A histidine with a cysteine as its immediate neighbor sits in a loop of the succinate dehydrogenase/fumarate reductase iron-sulfur subunit from Pseudomonadota. Around it, helices and loops mix nonpolar patches with charged side chains, and this surface is the target for an 85-residue minibinder.

Target sequence: MPGGLPKRTARALLDIEDDRIVPVIRDPHQVSAPDYDGDAVFYFPGCGSERLFSQVALATQAMLYEIGAQTVLPPGYLCCGYPQTAAGEADQGQRITTDNRVLFHRVANTLNYLDIKTVIVSCGTCMDQLEKYHFEQIFPGCRLLDIHEYLLEKGVRLDGVSGTRYLYHDPCHAPMRTMPGIKVVNSLMAQPVDLSDRCCGESGTLAVTRPDVSTQVRFRKQEEIEKGVGKQRADGFAGPIKVLTSCPSCLQGLSRYHDDTGTEADYIVVEMVKRLLGEDWMARYVSKANHGGIERVLL

Starting binder: DEEIEELVEKIVALAESLDDDSEYEEFMELYSYMLDLADEYVENGKTLKEMYDYLKEYLGDNEHFIMVFAFVKENYKNFGYPQYV

Structure prediction before any mutation:
């Protein structure tokens, strides 16, 4: 199990499951200040972060809260349509996209007092699908960014050397589109982060002759991770090593290597909140949001 | 074949029982069963599409089935053999 997973969804913890409301999450002390100049952003967590990896959604929201953004979430649980598209259900994926775009026009109209210039994602597969939404037609002048690119633009980074070193798994559906993901990760972690290769393509006809395809694939990635660990150990580092990724769909696959490599898998923004806000970051964020941090706007 | 049938029964029952606020561990259990089934299909020379089509006869447009299948497919793209995807 990836560390620190909540038992309940982010929406259940924040009491925002009602699809008739649009949540706007912000620190009321920051937004009430006379010199407030924070951004309004629209964050689309996607069904992965809503139902499987709620810590990703919570970490994304916590970072946005701490830097003073006003974070608009979709009303209720939504999926971007990527799972349907990926399964070959193209008509379903298109219908979801169309229905969501209609809904988001209603959100923009309801929240016309906010100047939303950034749509934020926390998943590479959602990024692929959401590029088809043409959000600039919904929120005039907006950009679609991965949370990590957004945080980097806002000057967020870890403070100096930590007791942990990192490898970066670059997913097949990379969400960071304005610069290479490894450069973003190196900057955010404020230390060298070695790239663990991107997704593997298979050019041969190997799987039919093997009794356990999963074991073969596991060995190739395990060797790659072992090489990265070995480099850190040869450098004299004896502390923990984590494999970071920018797509939640990879967390389960990466976690399978813990016993053989000694590495933990985590999502970049989740590691960032642990380091910047402390190990109790989740409970603290949920408490802050539930005590005046959420405006519930009737859609 | 018998192992495949057992996995299919577990997958169908679990996918039909899940709802929006089910715990993380229940969704990960569905993911694990589907990954095991995917491994069995591939070891028998079949594709993930064939697995999807078979499960769809039972589950139709069940959104949890489709969501978790997309994660299994993504796992194979990142850590597996794309020719079976």
């Amino acid at each position: 199990m990836p560390g620190g997973l909540p038992k309940r969804t982010a929406r259940a913890l924040l009491d925002i499951e009602d699809d008739r409301i649009v949540p706007v999450i912000r620190d009321p002390h920051q937004v009430s200040a006379p010199d407030y100049d924070g951004d309004a952003v629209f964050y689309f967590p996607g069904c992965g972060s809503e139902r499987l990896f709620s810590q990703v959604a919570l970490a994304t929201q916590a970072m946005l809260y701490e830097i003073g953004a006003q974070t608009v979430l979709p009303p209720g649980y939504l999926c971007c349509g990527y799972p349907q598209t990926a399964a070959g259900e193209a008509d379903q994926g298109q219908r979801i996209t169309t229905d969501n775009r209609v809904l988001f026009h209603r959100v923009a109209n309801t929240l016309n007092y906010l100047d939303i210039k950034t749509v934020i994602v926390s998943c590479g597969t959602c990024m692929d699908q959401l590029e088809k939404y043409h959000f600039e037609q919904i929120f005039p002048g907006c950009r679609l960014l991965d949370i990590h690119e957004y945080l980097l633009e806002k000057g967020v980074r870890l403070d100096g050397v930590s007791g942990t070193r990192y490898l970066y798994h670059d997913p097949c559906h990379a969400p960071m589109r304005t610069m290479p993901g490894i450069k973003v990760v190196n900057s955010l972690m404020a230390q060298p982060v070695d790239l663990s290769d991107r997704c593997c393509g298979e050019s041969g006809t190997l799987a039919v002759t093997r009794p356990d395809v999963s074991t073969q694939v596991r060995f190739r990635k395990q060797e790659e991770i072992e090489k990265g660990v070995g480099k850190q150990r040869a450098d004299g580092f004896a502390g923990p090593i984590k494999v970071l990724t920018s797509c939640p769909s990879c967390l389960q696959g990466l976690s399978r290597y813990h016993d053989d490599t000694g590495t933990e898998a985590d999502y970049i923004v989740v590691e960032m909140v642990k380091r910047l806000l402390g190990e109790d970051w989740m409970a603290r964020y949920v408490s802050k949001a539930n005590h005046g941090g959420i405006e519930r706007v009737l859609l | 074949d018998e192992e495949i049938e057992e996995l299919v029964e577990k997958i169908v029952a679990l996918a039909e029982s899940l709802d929006d606020d089910s715990e993380y561990e229940e969704f990960m259990e569905l993911y694990s069963y589907m990954l095991d089934l995917a491994d069995e299909y591939v070891e028998n020379g079949k594709t993930l599409k064939e697995m999807y089509d078979y499960l769809k006869e039972y589950l139709g447009d069940n959104e949890h089935f489709i969501m978790v299948f997309a994660f299994v497919k993504e796992n194979y793209k990142n850590f597996g053999y794309p020719q079976y995807v």

Every structure and binding outcome here is a prediction, with no experimental measurement behind it. Each design makes one or more swaps in the incumbent, the best binder so far.

The first swap is M28Q, in binder helix 2, where methionine rests against the target's L52. The result is a better predicted binder and becomes the incumbent. Glutamine hydrogen-bonds to the backbone of that same leucine, which probably explains the gain: even a greasy residue offers polar main-chain atoms.

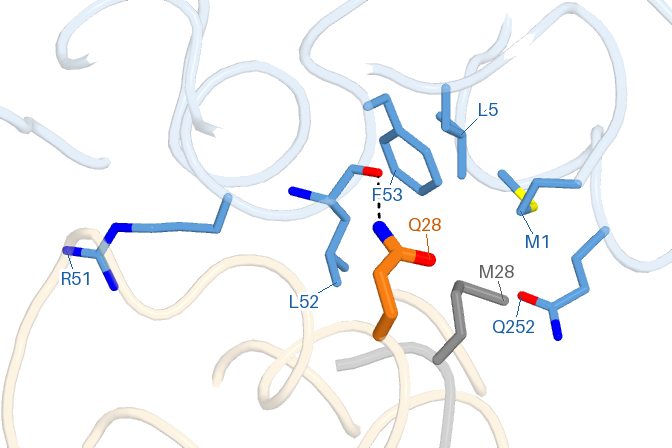
M28Q near target L52 and F53, with the old side chain gray, the new one orange and target residues blue. Throughout, dashed lines are the polar contacts of just the one model drawn; the text follows the consensus of the predictions, so the two can differ.

Farther along helix 2, L35K replaces a leucine that touches target Q252. The swap is predicted to be tolerated, without benefit, so the incumbent stays. Lysine lands near the like charge of target R256, a cost perhaps offset by a new hydrogen bond from binder Q28 to target Q252.

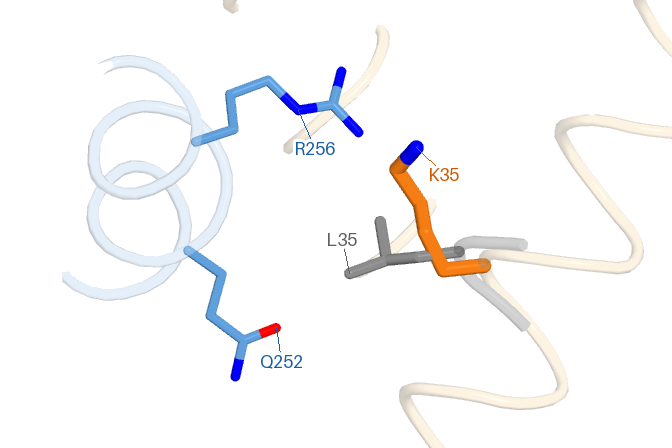
L35K beside target Q252 and R256.

In helix 3, Y52L removes a tyrosine that lies against target A87 and hydrogen-bonds to target E89. This is a far poorer predicted binder, and it is dropped. The complex has no reliable modelled arrangement. Leucine lacks both the reach and the hydroxyl of tyrosine, and either loss could matter.

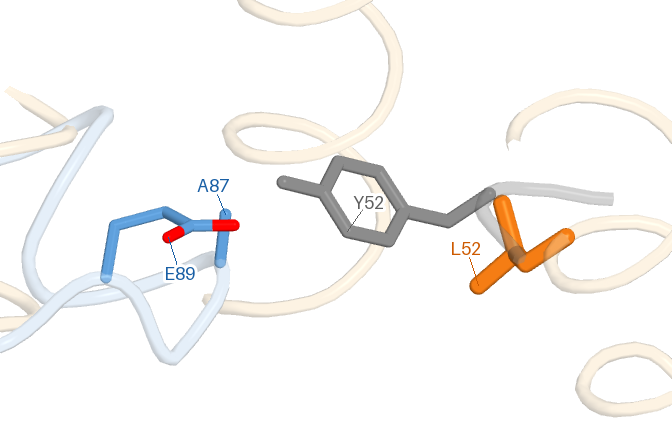
Y52L laid onto the incumbent's pose, with target A87 and E89.

E74M changes a helix 4 glutamate nestled against the target's T125 and its loop histidine, H173. The swap is predicted to be damaging and is not kept. Methionine retains both contacts and adds target Y82, while binder N78 trades its hydrogen bond to target H169 for one to S249. Extra packing may not repay a disturbed polar network.

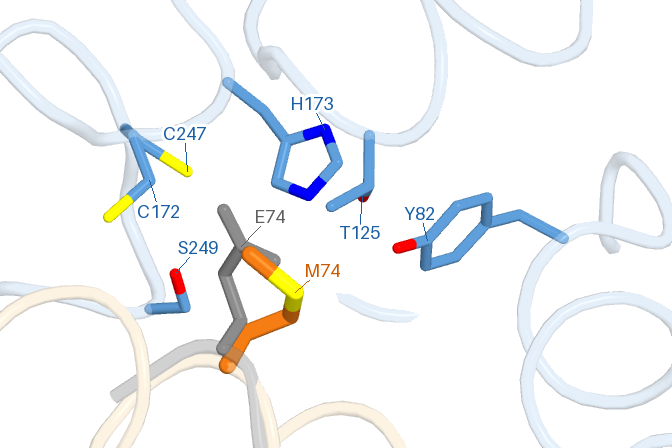
E74M among target Y82, T125 and H173.

Next comes E25D/E63L/E74Y/F79Q. Binder E25 and E63 only graze target K7 and Q92, respectively, and E74 meets target T125 and H173. Binder F79, in helix 4, is surrounded by target H169, K221, C250, G253 and L254. The combination is predicted to be severely damaging, and the incumbent stands. No dependable pose emerges. Taking the aromatic ring out of that pocket is a plausible cause, though the four swaps cannot be separated.

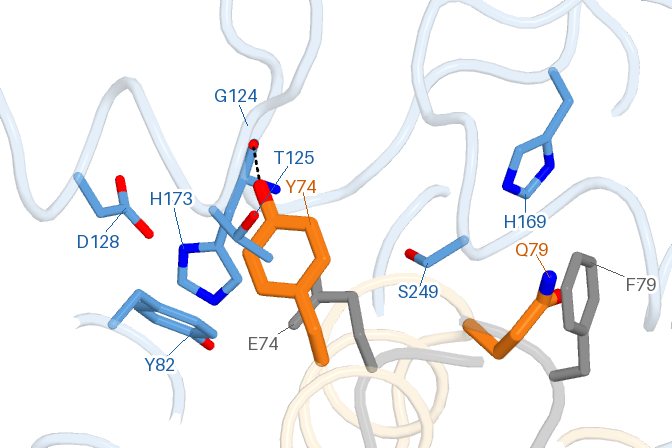
E74Y and F79Q with target Y82, T125, H169 and H173.

Y24F/Q28N/L35Y/E74L alters a helix 2 tyrosine that touches target R8, T9, R51, L52 and S54, hydrogen-bonding to the backbone of the last two. The other three positions meet target L52, Q252, and T125 with H173, respectively. Predicted binding is about unchanged, so the set is left behind. F24 contacts target L5 and L52 and makes a main-chain bond with K7, N28 bonds to target Q252, Y35 leans on target R256, and L74 keeps target H173. Gains and losses may cancel, and glutamate at 74 is evidently replaceable in this company.

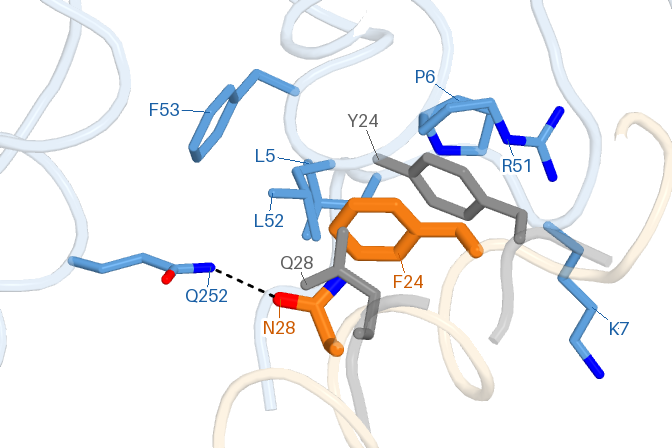
Y24F and Q28N with target L5, K7, L52 and Q252.

D21W puts tryptophan in a binder loop, replacing an aspartate with no lasting target contact. The design is a much poorer predicted binder and is discarded. It yields no trustworthy pose, and the contacts do not explain why. Possibly the bulky ring disturbs the loop's shape.

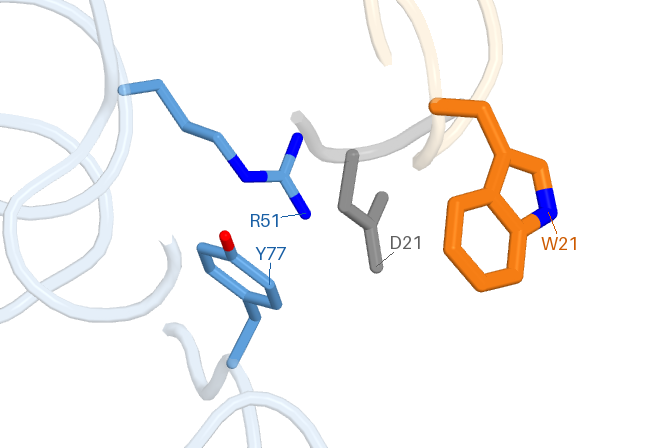
D21W laid onto the incumbent's pose, near target R51 and Y77.

Back in helix 4, I66M exchanges an isoleucine that sits against target P83 and Q84. The swap is predicted to be advantageous and joins M28Q in the incumbent. Methionine touches only Q84 of that pair, while its binder neighbor M67 gains target L52. A flexible, unbranched side chain may let the helix settle more comfortably.

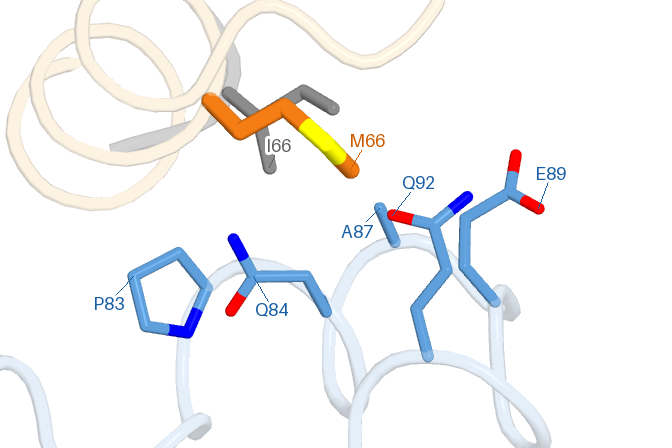
I66M beside target P83 and Q84.

Y31Q takes away a helix 2 ring that contacts target L52, F53 and Q252. A poorer predicted binder results, so tyrosine stays. Glutamine still reaches target L52 and Q252, even hydrogen-bonding to the latter, but loses F53. Covering this nonpolar patch seems worth more than the added bond.

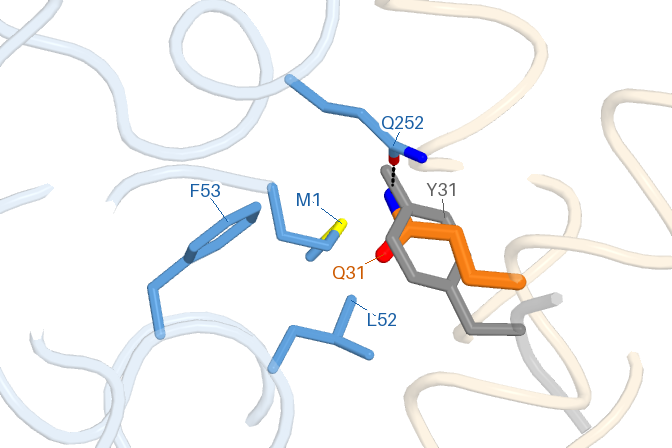
Y31Q with target L52, F53 and Q252.

In L35H/A70V/F71W/F79N, the outgoing leucine touches target Q252 and the alanine target P83. Binder F71 lies against target G48, L52, F53 and S249, while F79 fills its pocket, which now includes target Y257. Together the swaps are predicted to be highly damaging, and none is retained. The binder cannot be placed with confidence. Crowding at 70 and 71 could be responsible, as could losing the ring at 79.

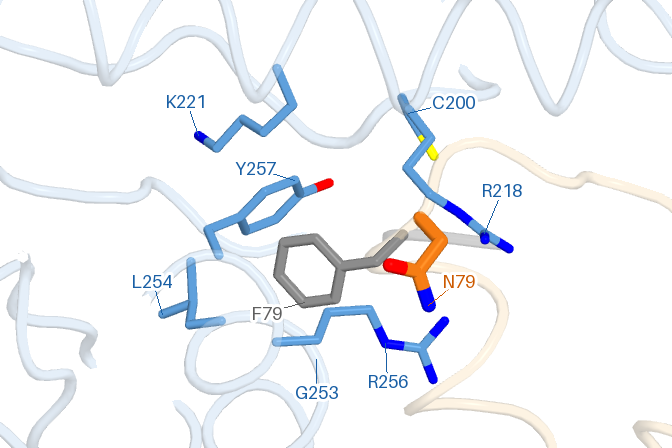
F79N laid onto the incumbent's pose, among target K221, G253, L254 and Y257.

Y24Q revisits the tyrosine that currently touches target K7, R51 and L52 and bonds to the L52 backbone. This design is a better predicted binder and takes over as incumbent. Glutamine nestles against target L5, P6, R8 and T9, pairs backbones with K7, and hydrogen-bonds to both the side chain and backbone of S54. Its slim amide, able to donate and accept hydrogen bonds, likely suits this stretch better than a ring.

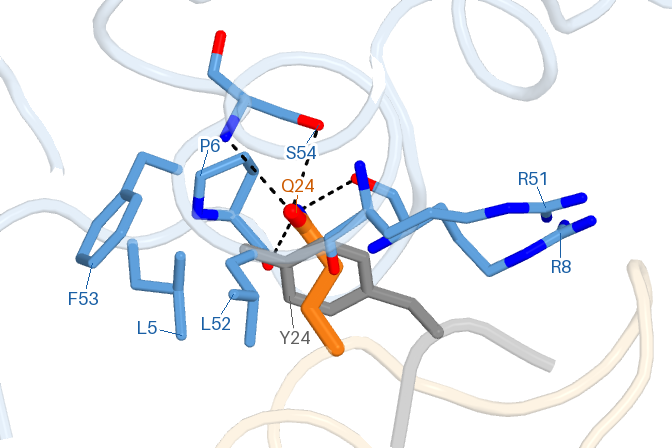
Y24Q among target L5, P6, R8 and S54.

F27Y/K56R/F71Y/K73M spans three helices. Beforehand, F27 rests on target R51, K56 forms a salt bridge with target E89, F71 covers the patch around target L52, and K73 bonds to the backbone of target A86. The set is predicted to be advantageous, and all four swaps carry forward. Y27 adds a hydrogen bond to target R51, R56 and Y71 preserve their predecessors' contacts, and M73 lies against target A86 and L206. Binder K77 also gains a bond to target Y82. The new bonds and nonpolar packing may both help, but no single swap can claim the credit.

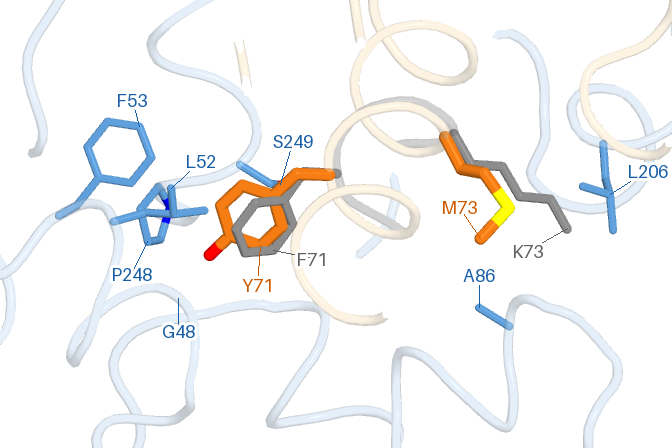
F71Y and K73M with target L52, F53, A86 and L206.

P82W replaces a binder loop proline that touches target R256. It is predicted to be tolerated but no better, leaving the incumbent in place. Tryptophan spreads across target R218, G253 and R256, while contacts around binder Q24 reshuffle. A broader footprint here apparently brings no net gain.

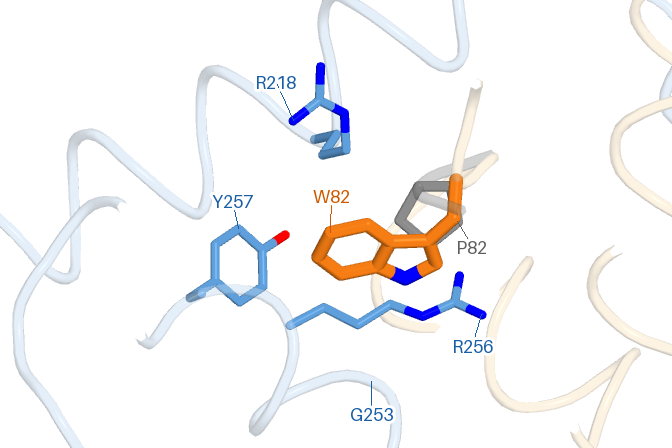
P82W beside target R218, G253 and R256.

D20E/E23I/Q24F/F79I changes an aspartate that forms a salt bridge with target R51 and contacts R8 and Y77, plus a glutamate that just brushes target K7. It also replaces the glutamine bonded to target S54 and the pocket phenylalanine. The outcome is a far poorer predicted binder, which is set aside. The pose shifts: E20 loses the salt bridge and approaches negatively charged target D19, I23 finds no stable partner, and F24 makes none of glutamine's hydrogen bonds. I79 reaches only target G253 and Y257, and binder Y52 lets go of target E89. Several of these losses may contribute.

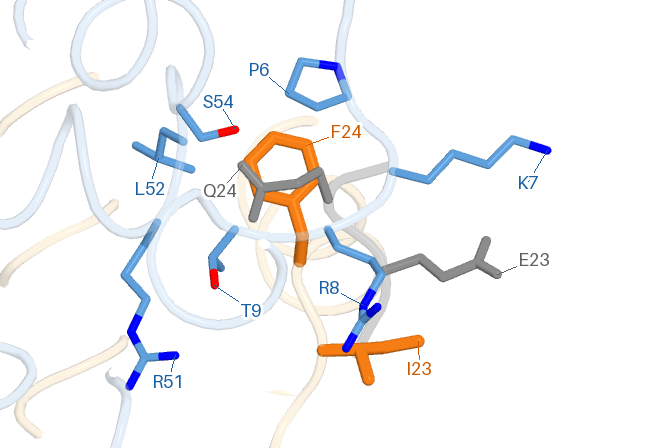
Q24F and E23I with target K7, R8, R51 and S54.

The best design overall carries Y24Q/F27Y/M28Q/K56R/I66M/F71Y/K73M. It is a far better predicted binder than the starting sequence, with a confidently modelled interface.

Final binder: DEEIEELVEKIVALAESLDDDSEQEEYQELYSYMLDLADEYVENGKTLKEMYDYLREYLGDNEHFMMVFAYVMENYKNFGYPQYV

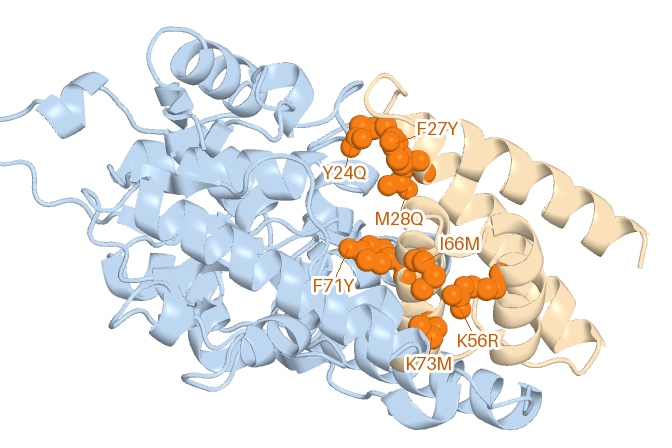
The final complex, with the target pale blue, the binder pale orange and side chains that differ from the start as orange spheres.

Along binder helix 2, the predictions favor glutamines at 24 and 28 that hydrogen-bond to the target's backbone, and an aromatic ring at 31 over target L52 and F53. In helix 3 they favor tyrosine at 52, which shares target E89 with a positive side chain at 56. Helix 4 does well with flexible methionine at 66, and with glutamate rather than methionine at 74, where it joins binder K77 and N78 in a polar network around target H169 and H173.

Phenylalanine at binder position 79 looks like an anchor, although every design that lost it also changed other residues. Likewise, binder Y27, R56, Y71 and M73 are supported only as a group. The predictions argue against trimming the rings at 31 and 52 or placing tryptophan at loop position 21, and they offer no reward for lysine at 35 or tryptophan at 82.